Changing a minibinder against a Coemansia Mog1p/PsbP-like protein

The target is a Mog1p/PsbP-like protein from Coemansia.

Target sequence: MDDQEAMHVTLVKYESGLGVPGIMPPQISNSVEISAAPNGGQIVRQTFENNRPGSKQTGELSVDSAATVLNLVTQLTALPVSSERGGPDVFGANTVVLVRQGKQVVWGYNPGAGCTAGPDAETEFTVSSDHKAQFAEIISNIYQAGETAL

Starting binder, our first reference: SIDEKIEKEIKKRFDPKSEEEYEDVYAYLRYLYENGVNFEKISDDKLKKAFEIFRNNRKVLREKFGFYQ

Computed backbone of the complex, before any changes:
């Protein structure tokens, strides 16, 4: 995989509780790491139990699947998110996301516990319902495209 | 202050072996406080079990994303 042209998307999906107040910490359902370039890509999927790593599956993306992921990543990085730090889960999809081009972070979304912005926080980030639906659809489609290789 | 309560609770009920563990448990107790949970009323067994789940999530995010240094 050519490092300079590869896009890397990391997704961590939670069962519940991401950005939602509660006693129990957020619990990870799975993580997916996809590298994609014009000539193909790779996927690594990890399950978790009590947030400890479980089984791991790997696969290779076809050229077509990698192209699909590259297009979806382009759509994802156009969404209005500028911070990797905590805050409420404004997209509401229980998913933490990081996108890298090579080694450089180009987009990220980490809502954290959802309560890190105290009463004196100056910035409250919100998204439109259209962007919320777009995020959920893009994430679902990235999972779908990647999981065909597993 | 809440910071003083958290520091007292850490000394009383935890025994962090590193600065990273201390930061993790501090973050956990602050998370509970901000979620309206009175951690002083939670049994040691339940609190430490939930803390390990919380800490494991931070480890995943630290390793995959570089979060929390």
């Amino acid at each position: 995989m050519d490092d300079q042209e590869a896009m890397h998307v990391t997704l961590v999906k939670y069962e519940s509780g991401l950005g939602v107040p509660g006693i129990m910490p957020p619990q990870i359902s799975n993580s997916v790491e996809i590298s994609a370039a014009p000539n193909g890509g790779q996927i690594v999927r990890q399950t978790f139990e009590n947030n400890r790593p479980g089984s791991k599956q790997t696969g290779e993306l076809s050229v077509d699947s990698a192209a699909t992921v590259l297009n979806l990543v382009t759509q994802l990085t156009a969404l209005p998110v500028s911070s990797e730090r905590g805050g409420p889960d404004v997209f509401g999809a229980n998913t933490v996301v990081l996108v890298r081009q090579g080694k450089q972070v180009v987009w990220g979304y980490n809502p954290g516990a959802g309560c890190t912005a105290g009463p004196d926080a100056e910035t409250e980030f919100t998204v439109s319902s259209d962007h919320k639906a777009q995020f959920a659809e893009i994430i679902s489609n990235i999972y779908q495209a990647g999981e065909t290789a597993l | 202050s809440i910071d003083e309560k958290i520091e007292k609770e850490i000394k009383k009920r935890f025994d962090p072996k590193s600065e990273e563990e201390y930061e993790d448990v501090y973050a956990y107790l602050r998370y509970l406080y901000e979620n309206g949970v009175n951690f002083e009323k939670i049994s040691d067994d339940k609190l430490k079990k939930a803390f390990e789940i919380f800490r494991n999530n931070r480890k995943v995010l630290r390793e995959k994303f570089g979060f929390y240094q």

All structures and binding effects described here are computed predictions, and none has been measured.

1. What verdict would you give F67L for binding the target? Result: Favourable; predicted binding goes up. In a loop near the binder's tail, F67 rests against target N110. Leucine gives up that packing, while its backbone and that of binder Q69 hydrogen-bond to target R85. The smaller side chain may let the tail settle differently. This mutant becomes the reference.

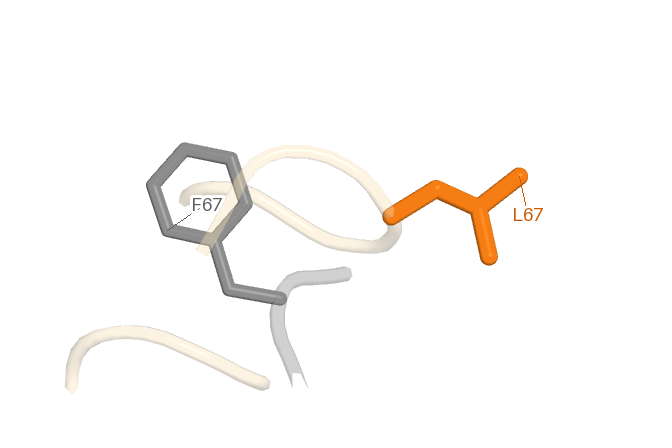
F67L with the old binder overlaid on the new pose, old side chain gray and new orange; target residues, blue in these close-ups, are too distant to appear here. These views use one predicted model apiece and draw its polar contacts as dashes; some don't hold up in repeat predictions, and the text doesn't count them.

2. Would you expect R30D + I42M + F65Y to loosen the binder's hold? Result: Yes, the predicted hold loosens. On binder helix 2, aspartate loses R30's contact with target C115, while loop residue 42 still touches target I23. On helix 3, tyrosine 65 leaves target V96, V97 and L98 and hydrogen-bonds to target S31. Trading away hydrophobic packing may be costly, though the changes cannot be separated here. The reference stays.

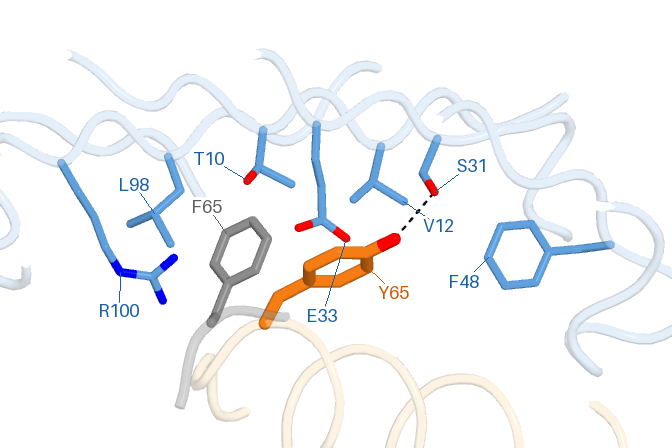
F65Y with target T10, V12, S31, E33 and L98.

3. What would you expect Y31W + E34K + F65V to do to binding strength? Result: Probably strengthen it, the prediction says. On binder helix 2, Y31 only grazes the target, whereas the broader tryptophan lies against the loop at target M24, P25 and P26. Lysine 34 trades glutamate's contact with target T116 for a salt bridge to target D120. Valine 65 keeps hold of target T10, V96 and L98 with less bulk. Any of these could contribute, and all three enter the new reference.

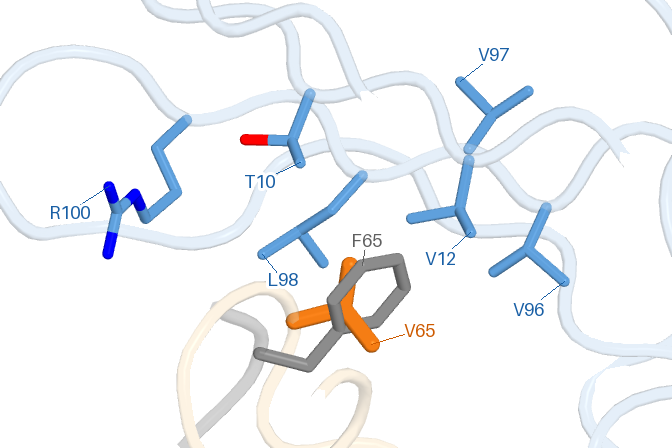
F65V with target T10, V12, V96, V97 and L98.

4. Does the L61I + K64T + G66E mutant bind more tightly than the reference? Result: No, it is predicted to bind far less tightly. From binder helix 3, K64 reaches across the target's strands to touch S31, form a salt bridge with E33 and hydrogen-bond to Q46. Threonine is much shorter and loses these links, a plausible source of the drop. Isoleucine 61 gains packing on target V96, while glutamate 66, replacing a flexible loop glycine, hardly meets the target. None is kept.

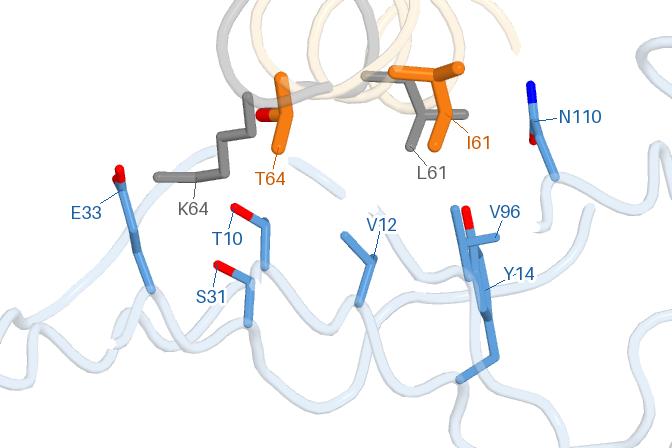
K64T and L61I with target T10, V12, S31, E33 and V96.

5. Could R30F + L32W + Q69L boost affinity for the target? Result: No, predicted binding falls sharply. Binder R30 now hydrogen-bonds to the backbone of target G118. Phenylalanine can lie against target G118 and P119 but cannot supply that bond. Tryptophan 32 touches target I23 just as leucine does, and the terminal leucine 69 finds target N110. Binder W31 and V65 each lose some packing, so the added hydrophobic surface may disturb the existing fit. The reference stays.

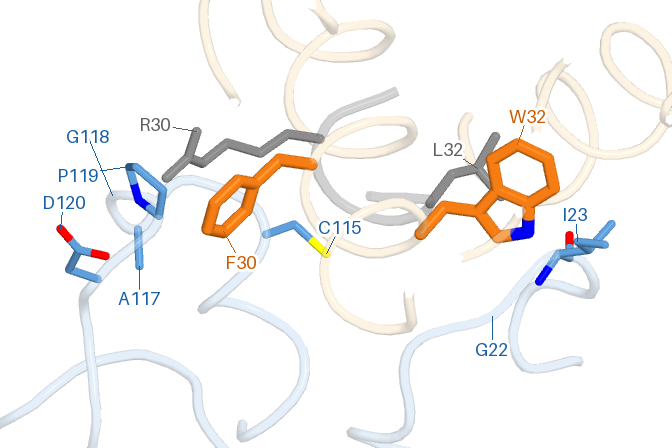
R30F and L32W with target I23, G118, P119 and D120.

6. How would you rate A27Y as a change to binding? Result: Neutral, going by the prediction. Alanine and tyrosine at this helix 2 position both touch target A117. The ring finds no new partner, which suggests there is room here but little to gain by filling it. The reference keeps alanine.

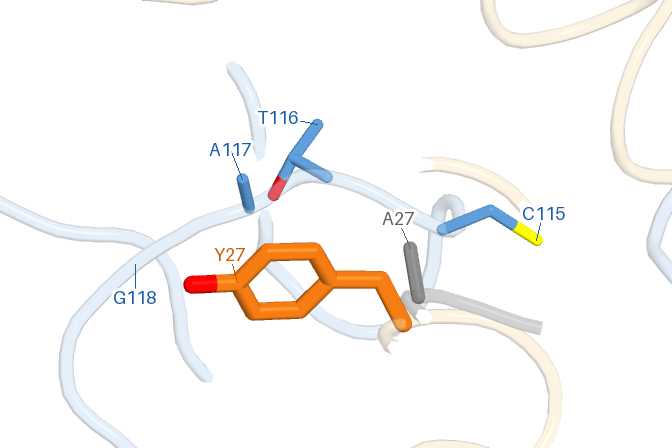
A27Y with target C115, T116, A117 and G118.

7. What is your verdict on K64N + Y68A? Result: Strongly unfavourable; predicted binding goes far down. The mutant has no reliable modelled pose, so its contacts are unknown. Asparagine is polar but probably too short to replace lysine's links to target E33 and Q46. Alanine removes a tail aromatic that only brushes target R85, N110 and T116. Position 64 is the likelier culprit, without proof, and neither change is kept.

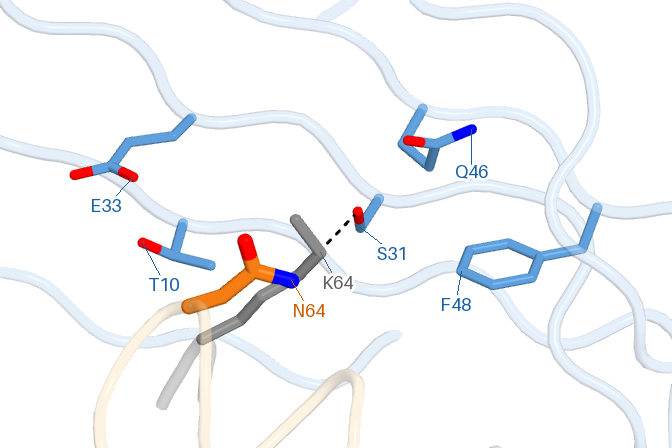
K64N with target T10, S31, E33, Q46 and F48.

8. Would you expect I53V + N57Y to loosen the hold on the target? Result: Yes, it loosens in the model. Both sit on binder helix 3. Valine 53 keeps the backbone hydrogen bond to target N51 but loses isoleucine's packing on target N50 and N51. Tyrosine 57 gives up asparagine's hydrogen bond to target Y14, yet reaches target P26, I28 and the G112 backbone. Nearby, binder N56 and R58 lose hydrogen bonds, so the ring's gains may come at its neighbours' expense. The reference stays.

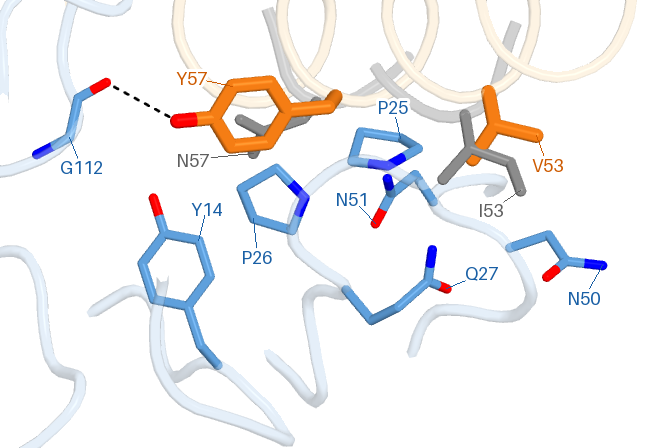
N57Y and I53V with target Y14, P25, P26, N50, N51 and G112.

9. What, if anything, should K34G do to binding strength? Result: Probably weaken it, according to the prediction. The salt bridge to target D120 disappears, and binder Y33 moves against target G118 and P119 without making up the loss. This lone change supports a role for the lysine, although glycine also tends to destabilise helices, which could add to the cost. K34 stays.

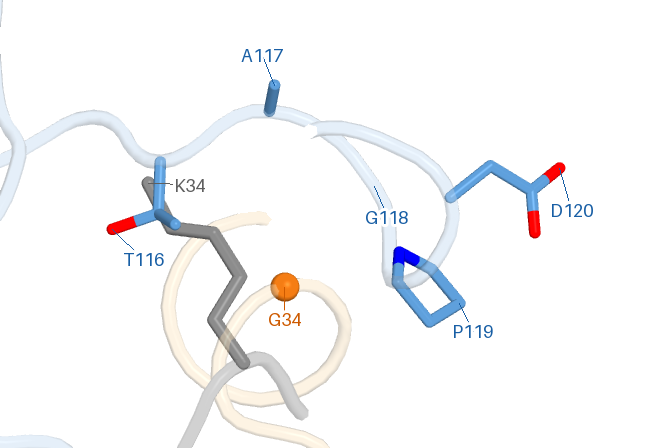
K34G with the target loop from T116 to D120.

10. Does the Y28E + V60I mutant bind more tightly than the reference? Result: No, modelled binding is far weaker. On binder helix 2, Y28 skims target I23, and glutamate makes no lasting contact. On helix 3, isoleucine 60 touches target I28 and F48, as valine does. The pose shifts, however, and binder L32, I42 and K46 all let go of target I23. Either the lost ring or the extra bulk could unseat the binder; the local contacts do not say which. Both are dropped.

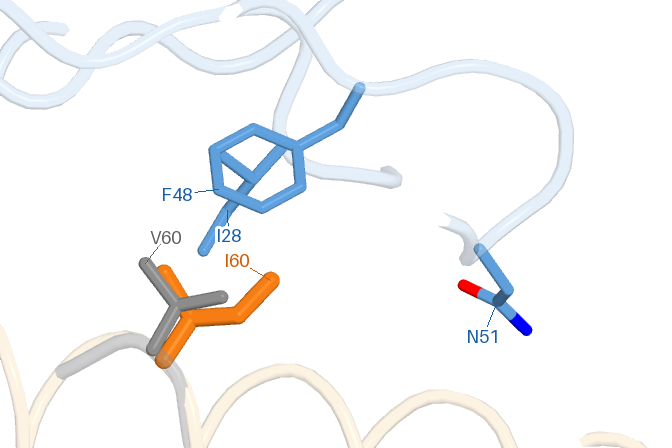
V60I with target I28, F48 and N51.

11. Could Y28T + A50L + V60E raise the binder's affinity? Result: No, predicted binding is greatly reduced. No dependable pose emerges, leaving only the old contacts to reason from. Glutamate 60 would put a charge against hydrophobic target I28 and F48, and leucine 50 adds helix 3 bulk where alanine lies near target I23 and P25. The Y28 ring is also gone again. Any of these might hurt, and the reference stays.

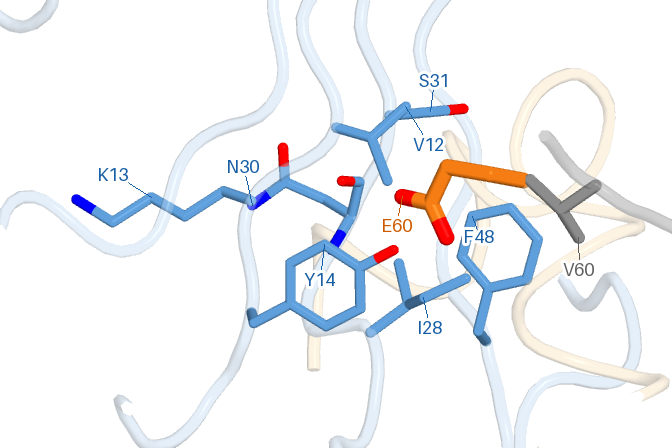
V60E, with the mutant overlaid on the earlier design's pose, beside target V12, Y14, I28 and F48.

12. How does R30D rate on its own? Result: Very harmful to predicted binding. Aspartate loses arginine's hydrogen bond to the target G118 backbone and finds no stable replacement. Next door, binder W31 slips off target M24 and P26. Arginine is a long hydrogen-bond donor, whereas aspartate is short and brings a negative charge towards a loop carrying target D120. Losing that donor would also fit the mutants in trials 2 and 5. R30 stays.

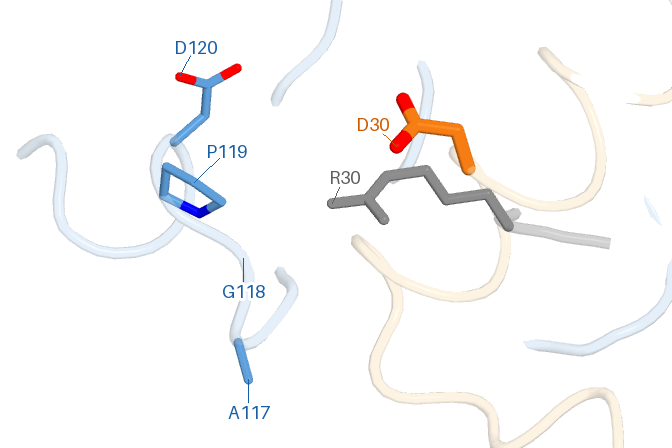
R30D with target A117, G118, P119 and D120.

13. What verdict would you give K46E + L61M + L67F? Result: Unfavourable; computed binding goes down. On binder helix 3, glutamate 46 largely loses lysine's packing on target I23, while methionine 61 reaches target V12. Restored phenylalanine 67 packs against target R85, L98 and N110 and makes a backbone hydrogen bond to R85, so that bond does not require leucine. The contacts do not readily explain the decline, though its direction agrees with trial 1. The reference stays.

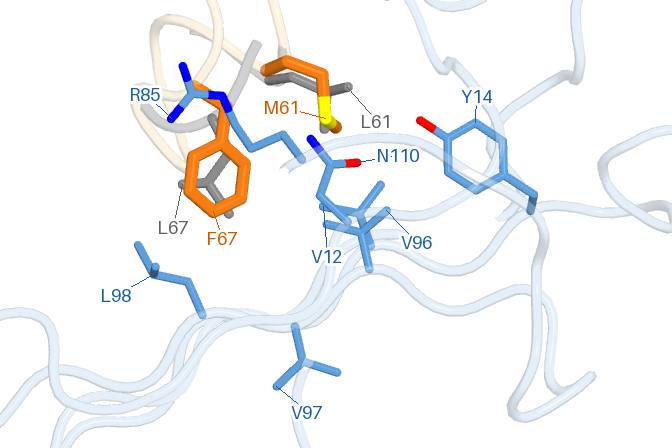
L61M and L67F with target V12, R85, L98 and N110.

14. Would you expect N35D + K64Q + V65I to loosen the binder's grip? Result: Yes, the predicted grip loosens greatly. The model offers no trustworthy pose. Glutamine 64 can hydrogen-bond but lacks lysine's positive charge near target E33. Isoleucine 65 adds bulk where valine meets target T10, V96 and L98, and aspartate 35 adds a charge on helix 2 near target V20. Every mutant so far that neutralises position 64 fares badly, but always alongside other changes. None of these is kept.

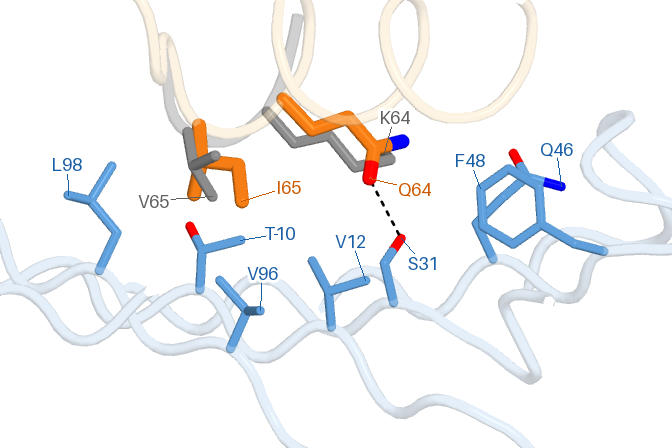
K64Q and V65I with target T10, S31, Q46, V96 and L98.

15. What would you expect N57L + K64R to do to the strength of binding? Result: Probably strengthen it, as modelled. Leucine 57 gives up the hydrogen bond to target Y14 but packs among target Y14, P26, I28, N51 and C115. It may suit this largely hydrophobic hollow without tyrosine's bulk. Arginine 64 hydrogen-bonds to target S31 and Q46, although the salt bridge to target E33 is gone, so that particular pairing appears dispensable. The two changes share the credit and form the new reference.

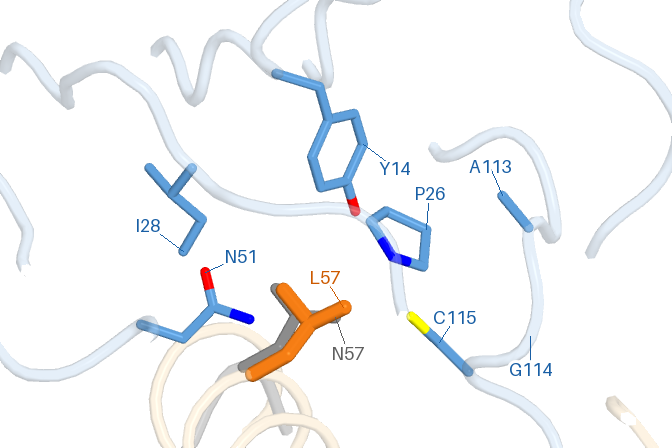
N57L with target Y14, P26, I28, N51 and C115.

16. Does the W31Y + L57N + V65F mutant bind more tightly than the reference? Result: No, it is expected to bind far less tightly. All three restore starting residues. Tyrosine 31 keeps only target P25 from tryptophan's broad footprint. Asparagine 57 regains its hydrogen bond to target Y14 but loses target P26, I28 and C115, and phenylalanine 65 leaves target V96 and L98. The pose shifts, and binder R30 and K34 lose contacts with target G118 and D120. This supports W31, L57 and V65 as a group, and the reference stays.

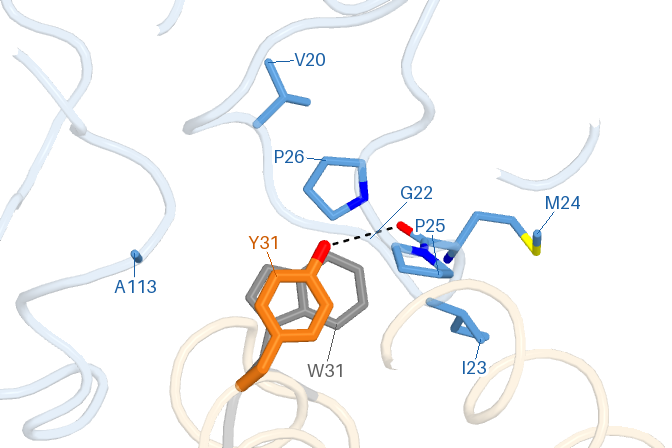
W31Y with target I23, M24, P25 and P26.

The best design overall is the mutant from trial 15, carrying Y31W + E34K + N57L + K64R + F65V + F67L. It has a confidently modelled interface and is predicted to bind far better than the start.

Final binder: SIDEKIEKEIKKRFDPKSEEEYEDVYAYLRWLYKNGVNFEKISDDKLKKAFEIFRNLRKVLRERVGLYQ

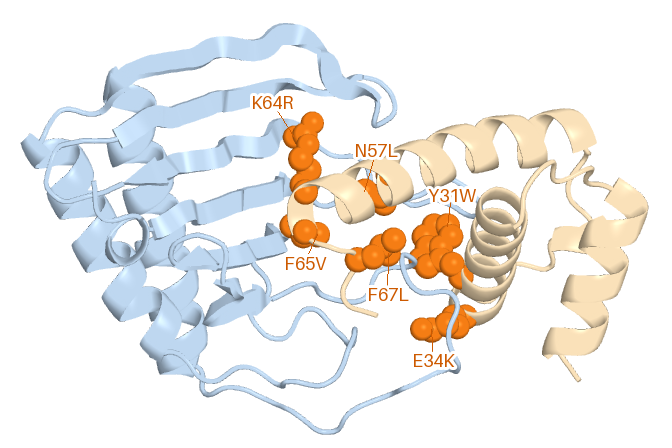
The whole final complex, with the target pale blue, the binder pale orange and side chains that differ from the start as orange spheres.

So what does this target want? On binder helix 2, the predictions favour a broad aromatic, W31, against the target loop from I23 to P26. They also favour long, positive side chains beside it: R30 for the target G118 backbone and K34 for target D120. Extra bulk at binder position 27 brings no predicted gain.

On helix 3, they favour aliphatic packing: I53 by target P25 and N51, L57 between target Y14, P26 and I28, V60 on target I28 and F48, and V65 on target T10, V96 and L98. Binder position 64 appears to need a long, positive hydrogen-bond donor reaching target S31 and Q46. In the tail, leucine is preferred to phenylalanine at 67.

The clearest things to avoid in these predictions are aspartate at binder position 30 and glycine at 34, each tested alone. Combined mutants also argue, less directly, against neutral residues at 64, replacing Y28, and anything larger than valine at 60 or 65.